# Substitutions in a nanobody against the LRP3 CUB domain

The target is a CUB domain of human low-density lipoprotein receptor-related protein 3 (LRP3).

Target sequence: CGRRLGSFYGSFASPDLFGAARGPSDLHCTWLVDTQDSRRVLLQLELRLGYDDYVQVYEGLGERGDRLLQTLSYRSNHRPVSLEAAQGRLTVAYHARARSAGHGFNATYQVK

Starting nanobody, numbered sequentially along the chain: QVQLVETGGGLVQAGGSLRLSCVASGGISSIIAIGWFRQAPGKERDFVAGITSLDGITYYQDSVKGRFTISRDNAKNTVYLQMNSLKPEDTAVYYCKADARGRYRTEGSYDVWGRGTLVTVSS

A model of the two together, with the target as the first chain:
Amino acid sequence: CGRRLGSFYGSFASPDLFGAARGPSDLHCTWLVDTQDSRRVLLQLELRLGYDDYVQVYEGLGERGDRLLQTLSYRSNHRPVSLEAAQGRLTVAYHARARSAGHGFNATYQVK
Amino acid sequence: QVQLVETGGGLVQAGGSLRLSCVASGGISSIIAIGWFRQAPGKERDFVAGITSLDGITYYQDSVKGRFTISRDNAKNTVYLQMNSLKPEDTAVYYCKADARGRYRTEGSYDVWGRGTLVTVSS
Repeated sequence: CGRRLGSFYGSFASPDLFGAARGPSDLHCTWLVDTQDSRRVLLQLELRLGYDDYVQVYEGLGERGDRLLQTLSYRSNHRPVSLEAAQGRLTVAYHARARSAGHGFNATYQVK
Repeated sequence: QVQLVETGGGLVQAGGSLRLSCVASGGISSIIAIGWFRQAPGKERDFVAGITSLDGITYYQDSVKGRFTISRDNAKNTVYLQMNSLKPEDTAVYYCKADARGRYRTEGSYDVWGRGTLVTVSS
């Protein structure tokens, strides 16, 4: 799960985990945003995370610990989250625990 | 559900102009951006221009910069593509696309496409 996005702007979200397809395993999904532009990219997130779920946002492509911008938890469920990344590249990693009660997240991005 | 309808396509001589319109209806508040894409025969669908809903920032493919202008009229829920100095290589079916935030307990983000409008530029 997750995908690569190459447009100047776009949207993405966590997979729908409700219903018969809801898996018993932990989930780790990665979105790679590469706008192919050197300007900054604005990311906006709306979170509906379960207690043990989290989202990590990285500057650049890949889940590099030295480029981690923020780890987001259910504590951010009540507010929109805005982040910016340099050089038009960022990575969003979604971690959901097996049998999570959460609803995931949605995201939008645009080159600034 | 968001619905998009394109109009304004047609036949025009090289050097001429056309204005395409994309009228949005339905769940308009969920739209984050509207853009124009085009597909020439035998080619993949390519980005042409886009405009964001919140701040009105515009984006253009390099091949159309200076010739095409994207704009919007919020009162009419309409996005326009003014195409000037048209060339035969601009001949394509032009599609309007809306990027929208996911709704409630539905699958993630989604995009919506119009049915397309044909632009033919004769030499």

All structures and binding effects described here come from computation, and none has been measured.

## Round 1: R101->Y and E107->N

Together, R101->Y and E107->N in CDR3 are predicted to weaken binding greatly. In the starting nanobody, R101 lies against target E46 and T108, while E107 only grazes target D16. The variant cannot be placed reliably on the target. Losing a positive charge beside acidic E46 may contribute, but the two substitutions are not separated. The starting design stays.

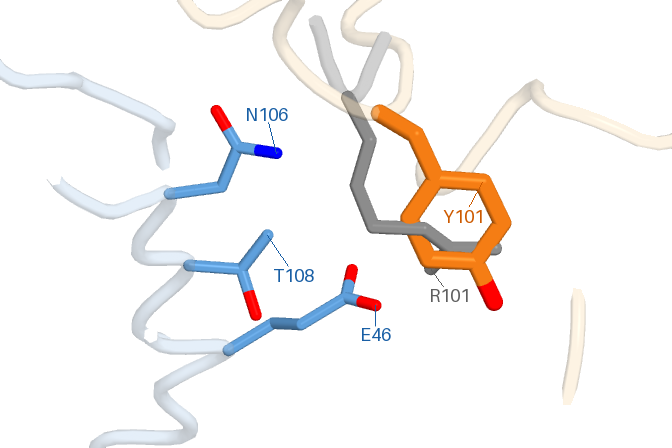
R101->Y is shown with the old side chain in gray, the new one in orange, and target E46, N106 and T108 in blue. Throughout, dashed lines are the polar contacts of just the one model drawn; only those that persist from model to model count as bonds in the text.

## Round 2: I32->A and G50->L

With I32->A in CDR1 and G50->L in CDR2, predicted affinity decreases sharply. Nanobody I32 rests on target G10 and T108, and G50 just reaches target Y9. Alanine may leave a gap and leucine may crowd the tyrosine, though there is no dependable bound structure to check. Neither is kept.

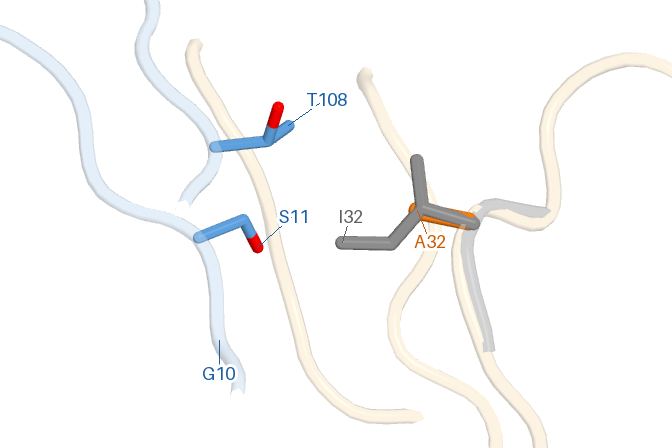
I32->A is overlaid on the earlier design's pose, beside target G10, S11 and T108.

## Round 3: I57->N

The modelled interaction gets stronger with I57->N in CDR2. Both side chains only brush target Q110, and the gains appear nearby: nanobody T52 now leans on target Y9, and nanobody Y59 forms a hydrogen bond to target Q110. A polar residue at this edge may help its neighbours settle. The variant becomes the best design so far.

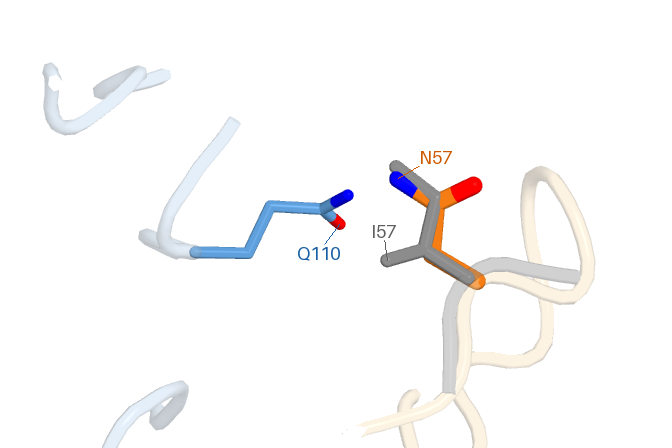
I57->N appears next to target Q110.

## Round 4: I32->L and R101->K

A nanobody carrying I32->L and R101->K is much less likely to bind, by the model. Its I32 previously meets target G10 and T108, and R101 now both touches and hydrogen-bonds to target N106. Afterwards no convincing complex emerges. Even conservative substitutions alter geometry: leucine branches differently, and lysine lacks arginine's flat array of hydrogen-bond donors. Either could matter, and both are dropped.

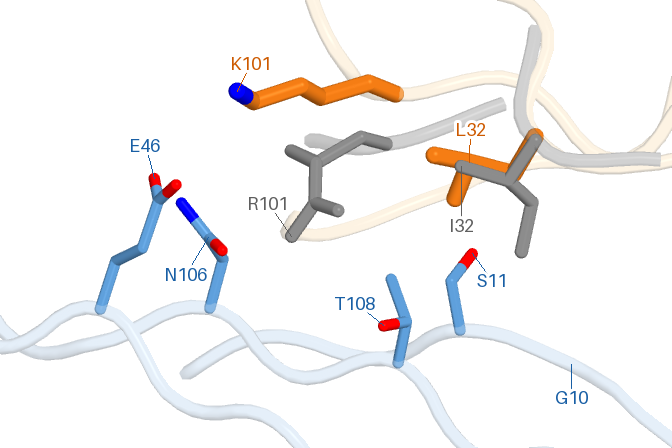
R101->K and I32->L are superimposed on the earlier pose, with target G10, S11, E46, N106 and T108.

## Round 5: Y104->F and R105->N

Predicted affinity increases with Y104->F and R105->N in CDR3. Nanobody Y104 packs only against target R48, whereas F104 reaches target E46, R48, G104, F105 and N106. Without the hydroxyl, the ring may sit more snugly.

Nanobody R105 merely skims target D16 and H103, while the shorter N105 rests against H103 and hydrogen-bonds to it. Nanobody R101 loses its packing with target N106. Both substituted positions gain contacts, so this round credits neither alone. The pair is carried forward.

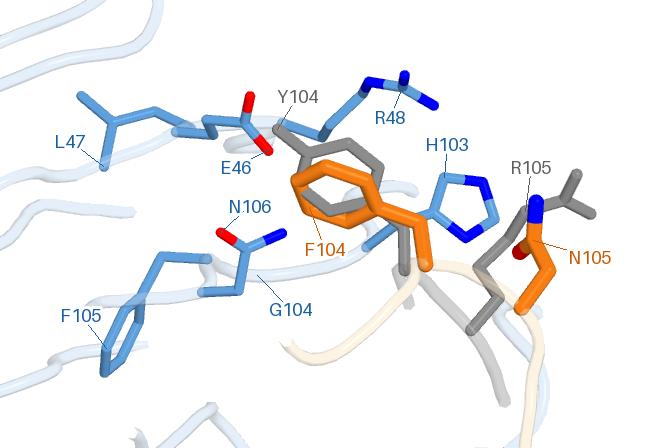
Y104->F and R105->N are drawn among target E46, L47, R48, H103, G104, F105 and N106.

## Round 6: D99->P

The predicted effect of D99->P in CDR3 is strongly negative. The aspartate lies against target Y9, and the proline variant has no trustworthy binding position. Proline restricts the backbone and removes a charged group, either of which could disturb the base of the loop. D99 stays.

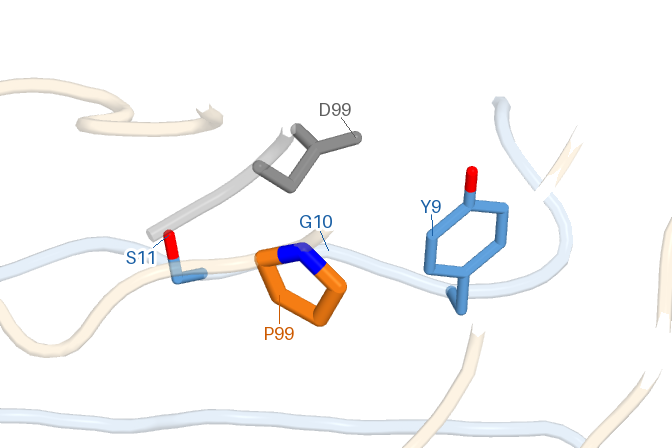
D99->P is seen near target Y9, G10 and S11.

## Round 7: G50->S and Y59->H

Combining G50->S and Y59->H in CDR2 makes the modelled interaction far weaker. Nanobody G50 hardly contacts target Y9, but Y59 covers target F8, Y9 and V111 and hydrogen-bonds to the V111 backbone. The variant's placement is uncertain. Histidine's smaller ring probably cannot span the same contacts, although serine may also contribute. The best design so far is unchanged.

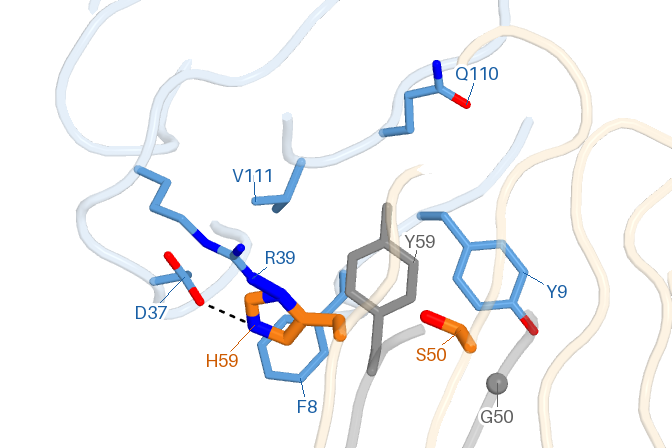
Y59->H and G50->S are shown with target F8, Y9, D37, R39, Q110 and V111.

## Round 8: I32->K and Y59->E

I32->K with Y59->E brings a steep decrease in predicted affinity. Charges replace the isoleucine against target G10 and T108 and the tyrosine against target F8, Y9 and V111, and no reliable complex results. These uncharged surfaces probably offer little compensation for taking charged groups out of water. Both substitutions are discarded.

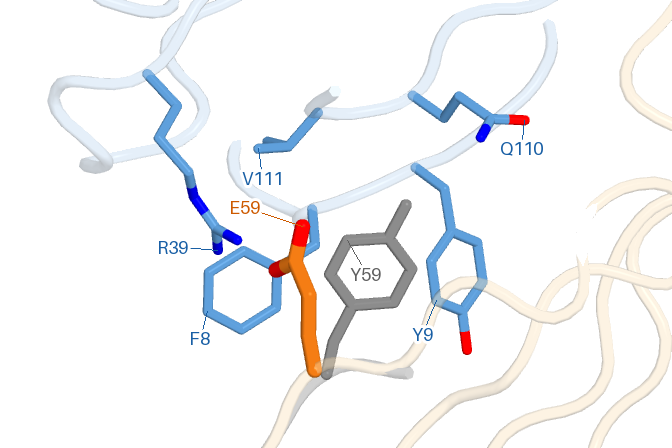
Y59->E is laid over the earlier pose, near target F8, Y9, R39, Q110 and V111.

## Round 9: T52->I and G102->D

T52->I in CDR2 and G102->D in CDR3 are predicted to weaken binding substantially. Nanobody T52 touches target Y9 and Q110, but I52 keeps only Y9. The backbone hydrogen bond from nanobody G102 to target N106 disappears, and D102 merely grazes target F18.

The nanobody also shifts, separating its I32 from target G10 and its D99 from target Y9, and breaking the hydrogen bond from its A100 backbone to target S11. The loop may need glycine's small size or flexibility, though the isoleucine could share responsibility. Neither substitution is retained.

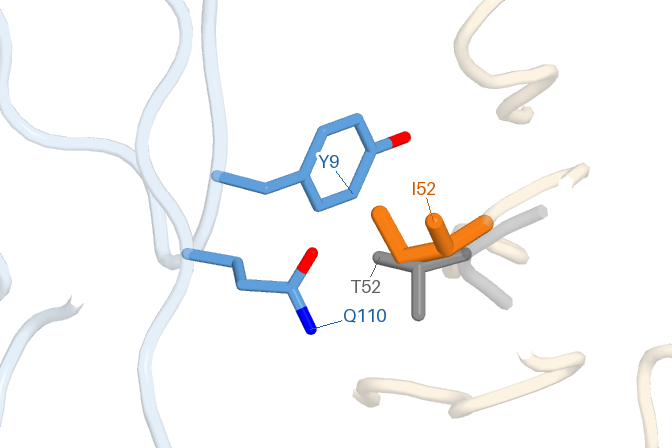
T52->I appears alongside target Y9 and Q110.

## Round 10: I51->K and Y110->L

With I51->K in CDR2 and Y110->L in CDR3, the nanobody is more likely to bind, by the model. Its I51 has no consistent target contact, and K51 only brushes target Y9. Its Y110 skims target S11 and A13, whereas L110 settles against target F12, a natural hydrophobic partner.

Elsewhere, nanobody R101 regains target N106, nanobody F104 trades N106 for target L17, and nanobody N105 forms a backbone-to-backbone hydrogen bond with L17. Nanobody I32 loses target G10. This suggests that CDR3 reseats, without showing which substitution causes it. Both join the best design so far.

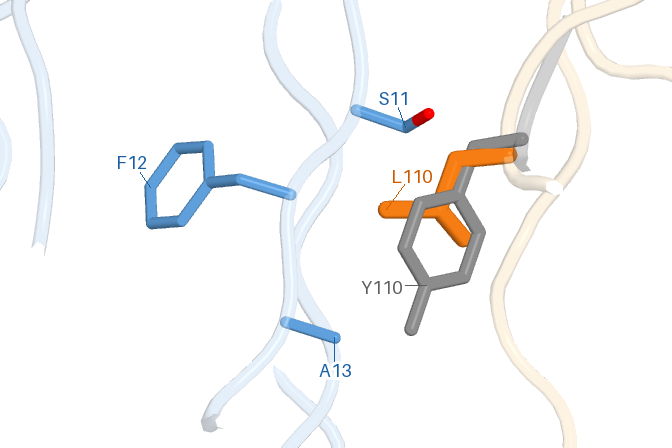
Y110->L is drawn with target S11, F12 and A13.

## Round 11: D99->L

Predicted affinity decreases markedly with D99->L. By now the aspartate makes only glancing contact with target Y9, G10 and S11, so direct contacts do not explain why the variant lacks a credible bound position. Since proline also fares poorly, D99 may support the shape of CDR3. It remains in place.

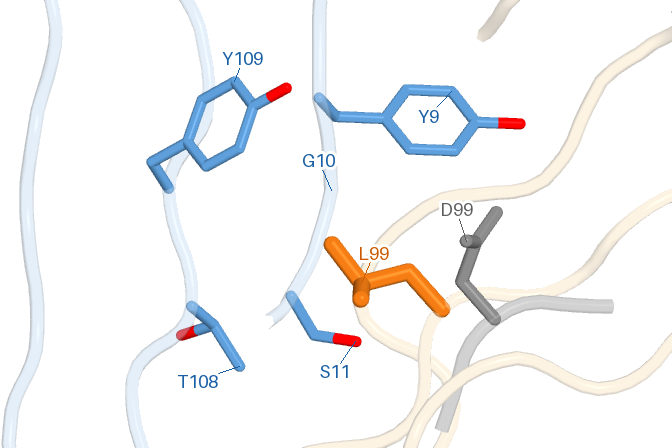
D99->L is pictured with target Y9, G10, S11, T108 and Y109.

## Round 12: Y59->L and T106->D

The pair Y59->L and T106->D has a large negative predicted effect. Nanobody Y59 sits against target F8, Y9 and V111, with hydrogen bonds to target Q110 and the V111 backbone. T106, in CDR3, scarcely reaches target F18. The variant's arrangement is unresolved, but leucine can supply neither an aromatic ring nor a hydroxyl. The added charge may also hurt, and the pair is set aside.

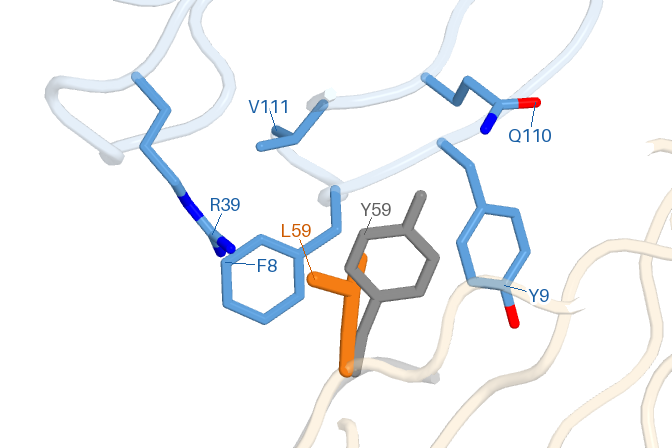
Y59->L is placed on the earlier pose, among target F8, Y9, R39, Q110 and V111.

## Round 13: D55->Y and Y59->N

The modelled interaction gets much weaker with D55->Y and Y59->N in CDR2. Both original residues hydrogen-bond to target Q110, so two of its partners change at once. Asparagine is also probably too short to replace the ring against target F8, Y9 and V111. No clear binding geometry is found, and D55 and Y59 stay.

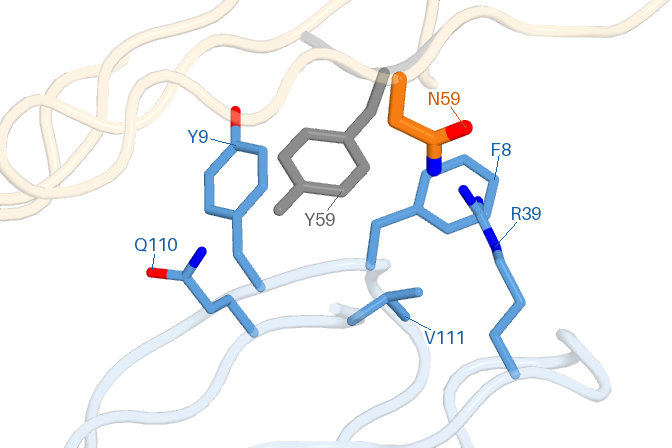
Y59->N is overlaid on the earlier pose, with target F8, Y9, R39, Q110 and V111.

## Round 14: I32->Q and F104->E

By the model, I32->Q and F104->E leave the nanobody far less likely to bind. Its I32 touches target T108, and its F104 nestles among target L17, E46, L47, R48, H103 and F105. The variant cannot be positioned with confidence. Both replacements give up hydrophobic surface, and target E46 might repel the glutamate despite the nearby R48. Neither goes forward.

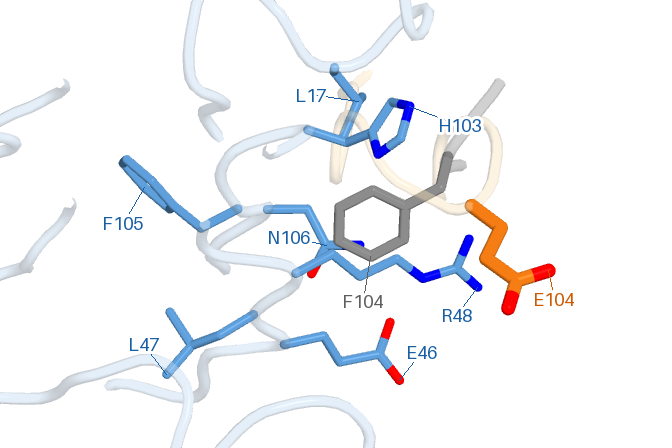
F104->E is superimposed on the earlier pose, amid target L17, E46, L47, R48, H103, F105 and N106.

## Round 15: I32->P

On its own, I32->P is predicted to weaken binding severely. The isoleucine rests on target T108, while the proline variant yields no dependable complex. Lost packing would fit every replacement tried here, but the others come with second substitutions, and proline may additionally distort CDR1. I32 is retained.

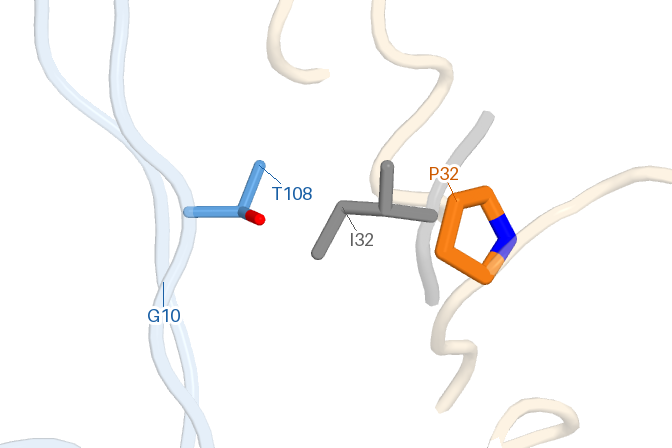
I32->P is shown beside target G10 and T108.

## Round 16: F104->A

F104->A causes a large decrease in predicted affinity. A methyl group replaces the ring that contacts target L17, E46, L47, R48, H103 and F105, and the nanobody no longer has a well-defined position. This suggests that the ring anchors CDR3. The best design so far keeps F104.

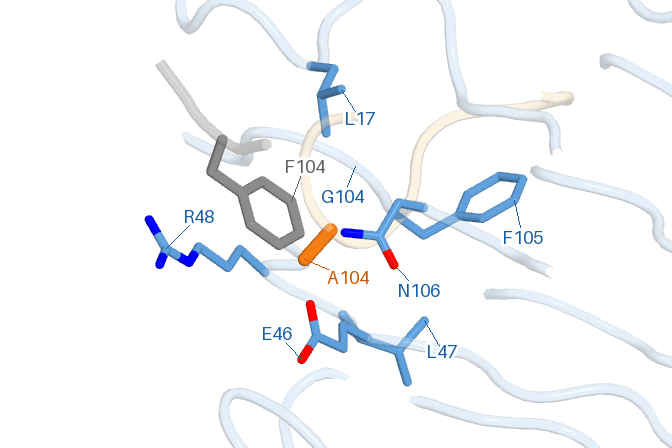
F104->A is laid over the earlier pose, with target L17, E46, L47, R48, G104, F105 and N106.

## Round 17: F104->Y

The predicted effect of F104->Y, which restores the starting residue, is strongly negative. Phenylalanine's broad contact around target L17, L47 and F105 gives way to an uncertain placement. Only a hydroxyl is added, so the site may lack room or a hydrogen-bond partner for it. This supports a role for phenylalanine in round 5, although the surrounding design has since changed. The reversal is rejected.

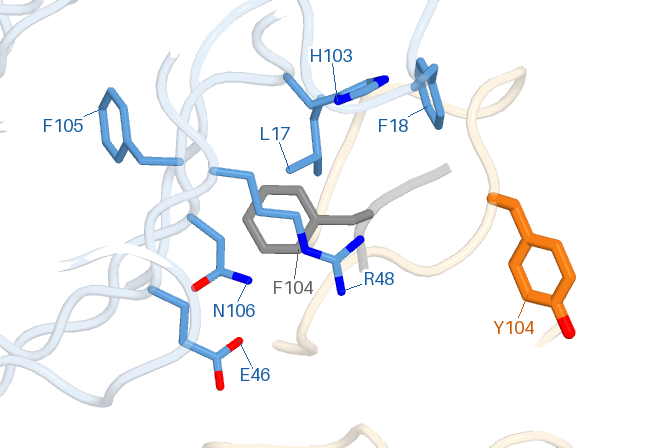
F104->Y appears among target L17, F18, E46, R48, H103, F105 and N106.

## Round 18: I34->Y

With I34->Y in CDR1, the modelled interaction gets considerably weaker. The isoleucine hardly touches target Y9, while the tyrosine makes a backbone hydrogen bond to it. Nanobody F104 also gains target G104, and nanobody N105 gains target F18.

However, nanobody Y59 loses its hydrogen bond to target Q110, and nanobody R101 and F104 lose packing with target N106 and L17, respectively. Nanobody E107 also comes close to target D16, another negative charge. These distant costs seem to outweigh the new contacts, and I34 stays.

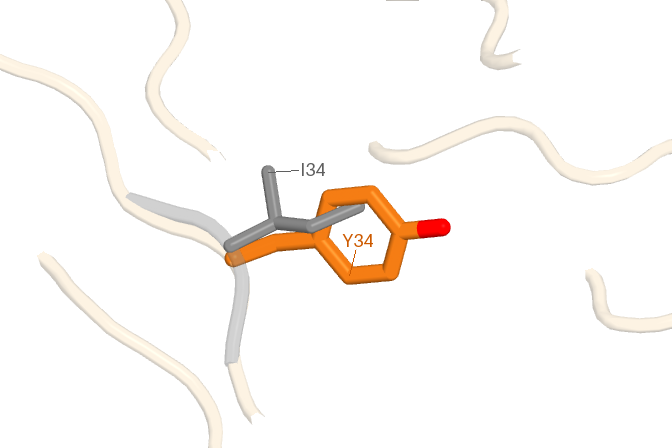
I34->Y is shown with no target residue close enough to draw.

## Round 19: F104->L

F104->L is predicted to weaken binding greatly. The ring's contacts with target L17, E46, L47, R48, H103 and F105 have no reliable counterpart, because the variant's position is unclear. Hydrophobicity alone appears insufficient, as branched leucine lacks phenylalanine's reach and flat face. The substitution is not kept.

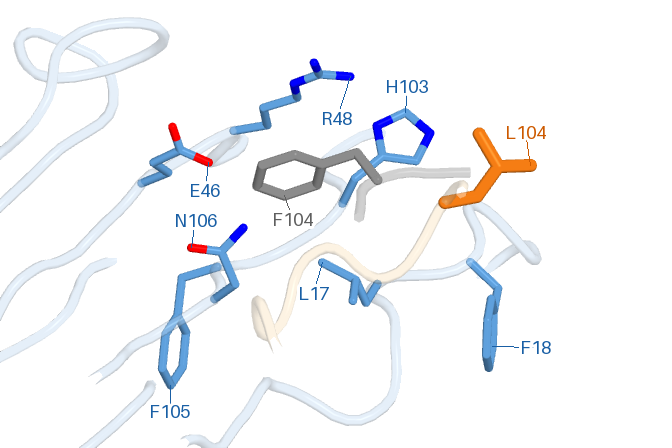
F104->L is placed on the earlier pose, near target L17, F18, E46, R48, H103, F105 and N106.

## The resulting design

The best design overall comes from round 10 and carries I51->K, I57->N, Y104->F, R105->N and Y110->L. Its modelled interaction is far stronger than that of the starting nanobody, and its interface is predicted with confidence.

Final sequence: QVQLVETGGGLVQAGGSLRLSCVASGGISSIIAIGWFRQAPGKERDFVAGKTSLDGNTYYQDSVKGRFTISRDNAKNTVYLQMNSLKPEDTAVYYCKADARGRFNTEGSLDVWGRGTLVTVSS

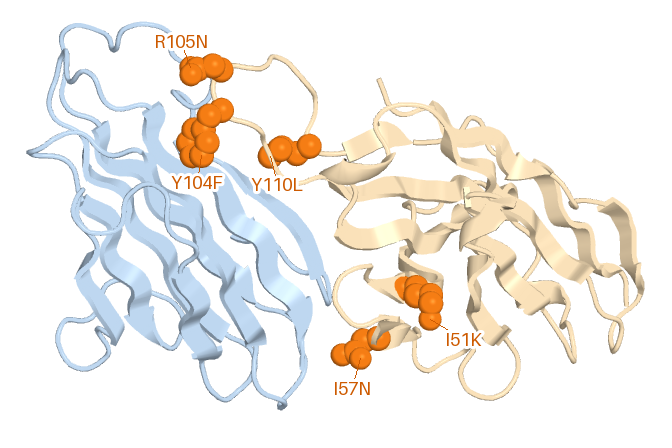
The whole final complex shows the target in pale blue and the nanobody in pale orange, with side chains that differ from the start as orange spheres.

## What this target wants from a binder

The predictions favor two aromatic anchors. The clearest is nanobody F104, set among target L17, E46, L47, R48, H103 and F105, where alanine, leucine and tyrosine each sharply decrease predicted affinity. The other is nanobody Y59, which packs against target F8, Y9 and V111 while hydrogen-bonding to Q110 and the V111 backbone. Its importance is inferred from paired substitutions only.

Around them, the favored design keeps nanobody A33, F47 and T52 against target Y9, and polar D55 bonded to target Q110. Nanobody I32 offers a branched hydrophobic side chain to target T108, and the long R101 spans target N106 and T108. The nanobody backbone at A100, G102 and N105 hydrogen-bonds to target S11, N106 and L17, respectively, so CDR3 shape probably matters too. The predictions also favor polar N57 at the nanobody's edge, and its L110 against target F12 in combination with K51.

They argue against shrinking or charging either anchor, placing proline at nanobody position 32 or 99, and introducing I52 and D102 together. Light contact does not make a position free to change: D99->L and I34->Y both alter residues that scarcely meet the target, and both are predicted to weaken binding greatly.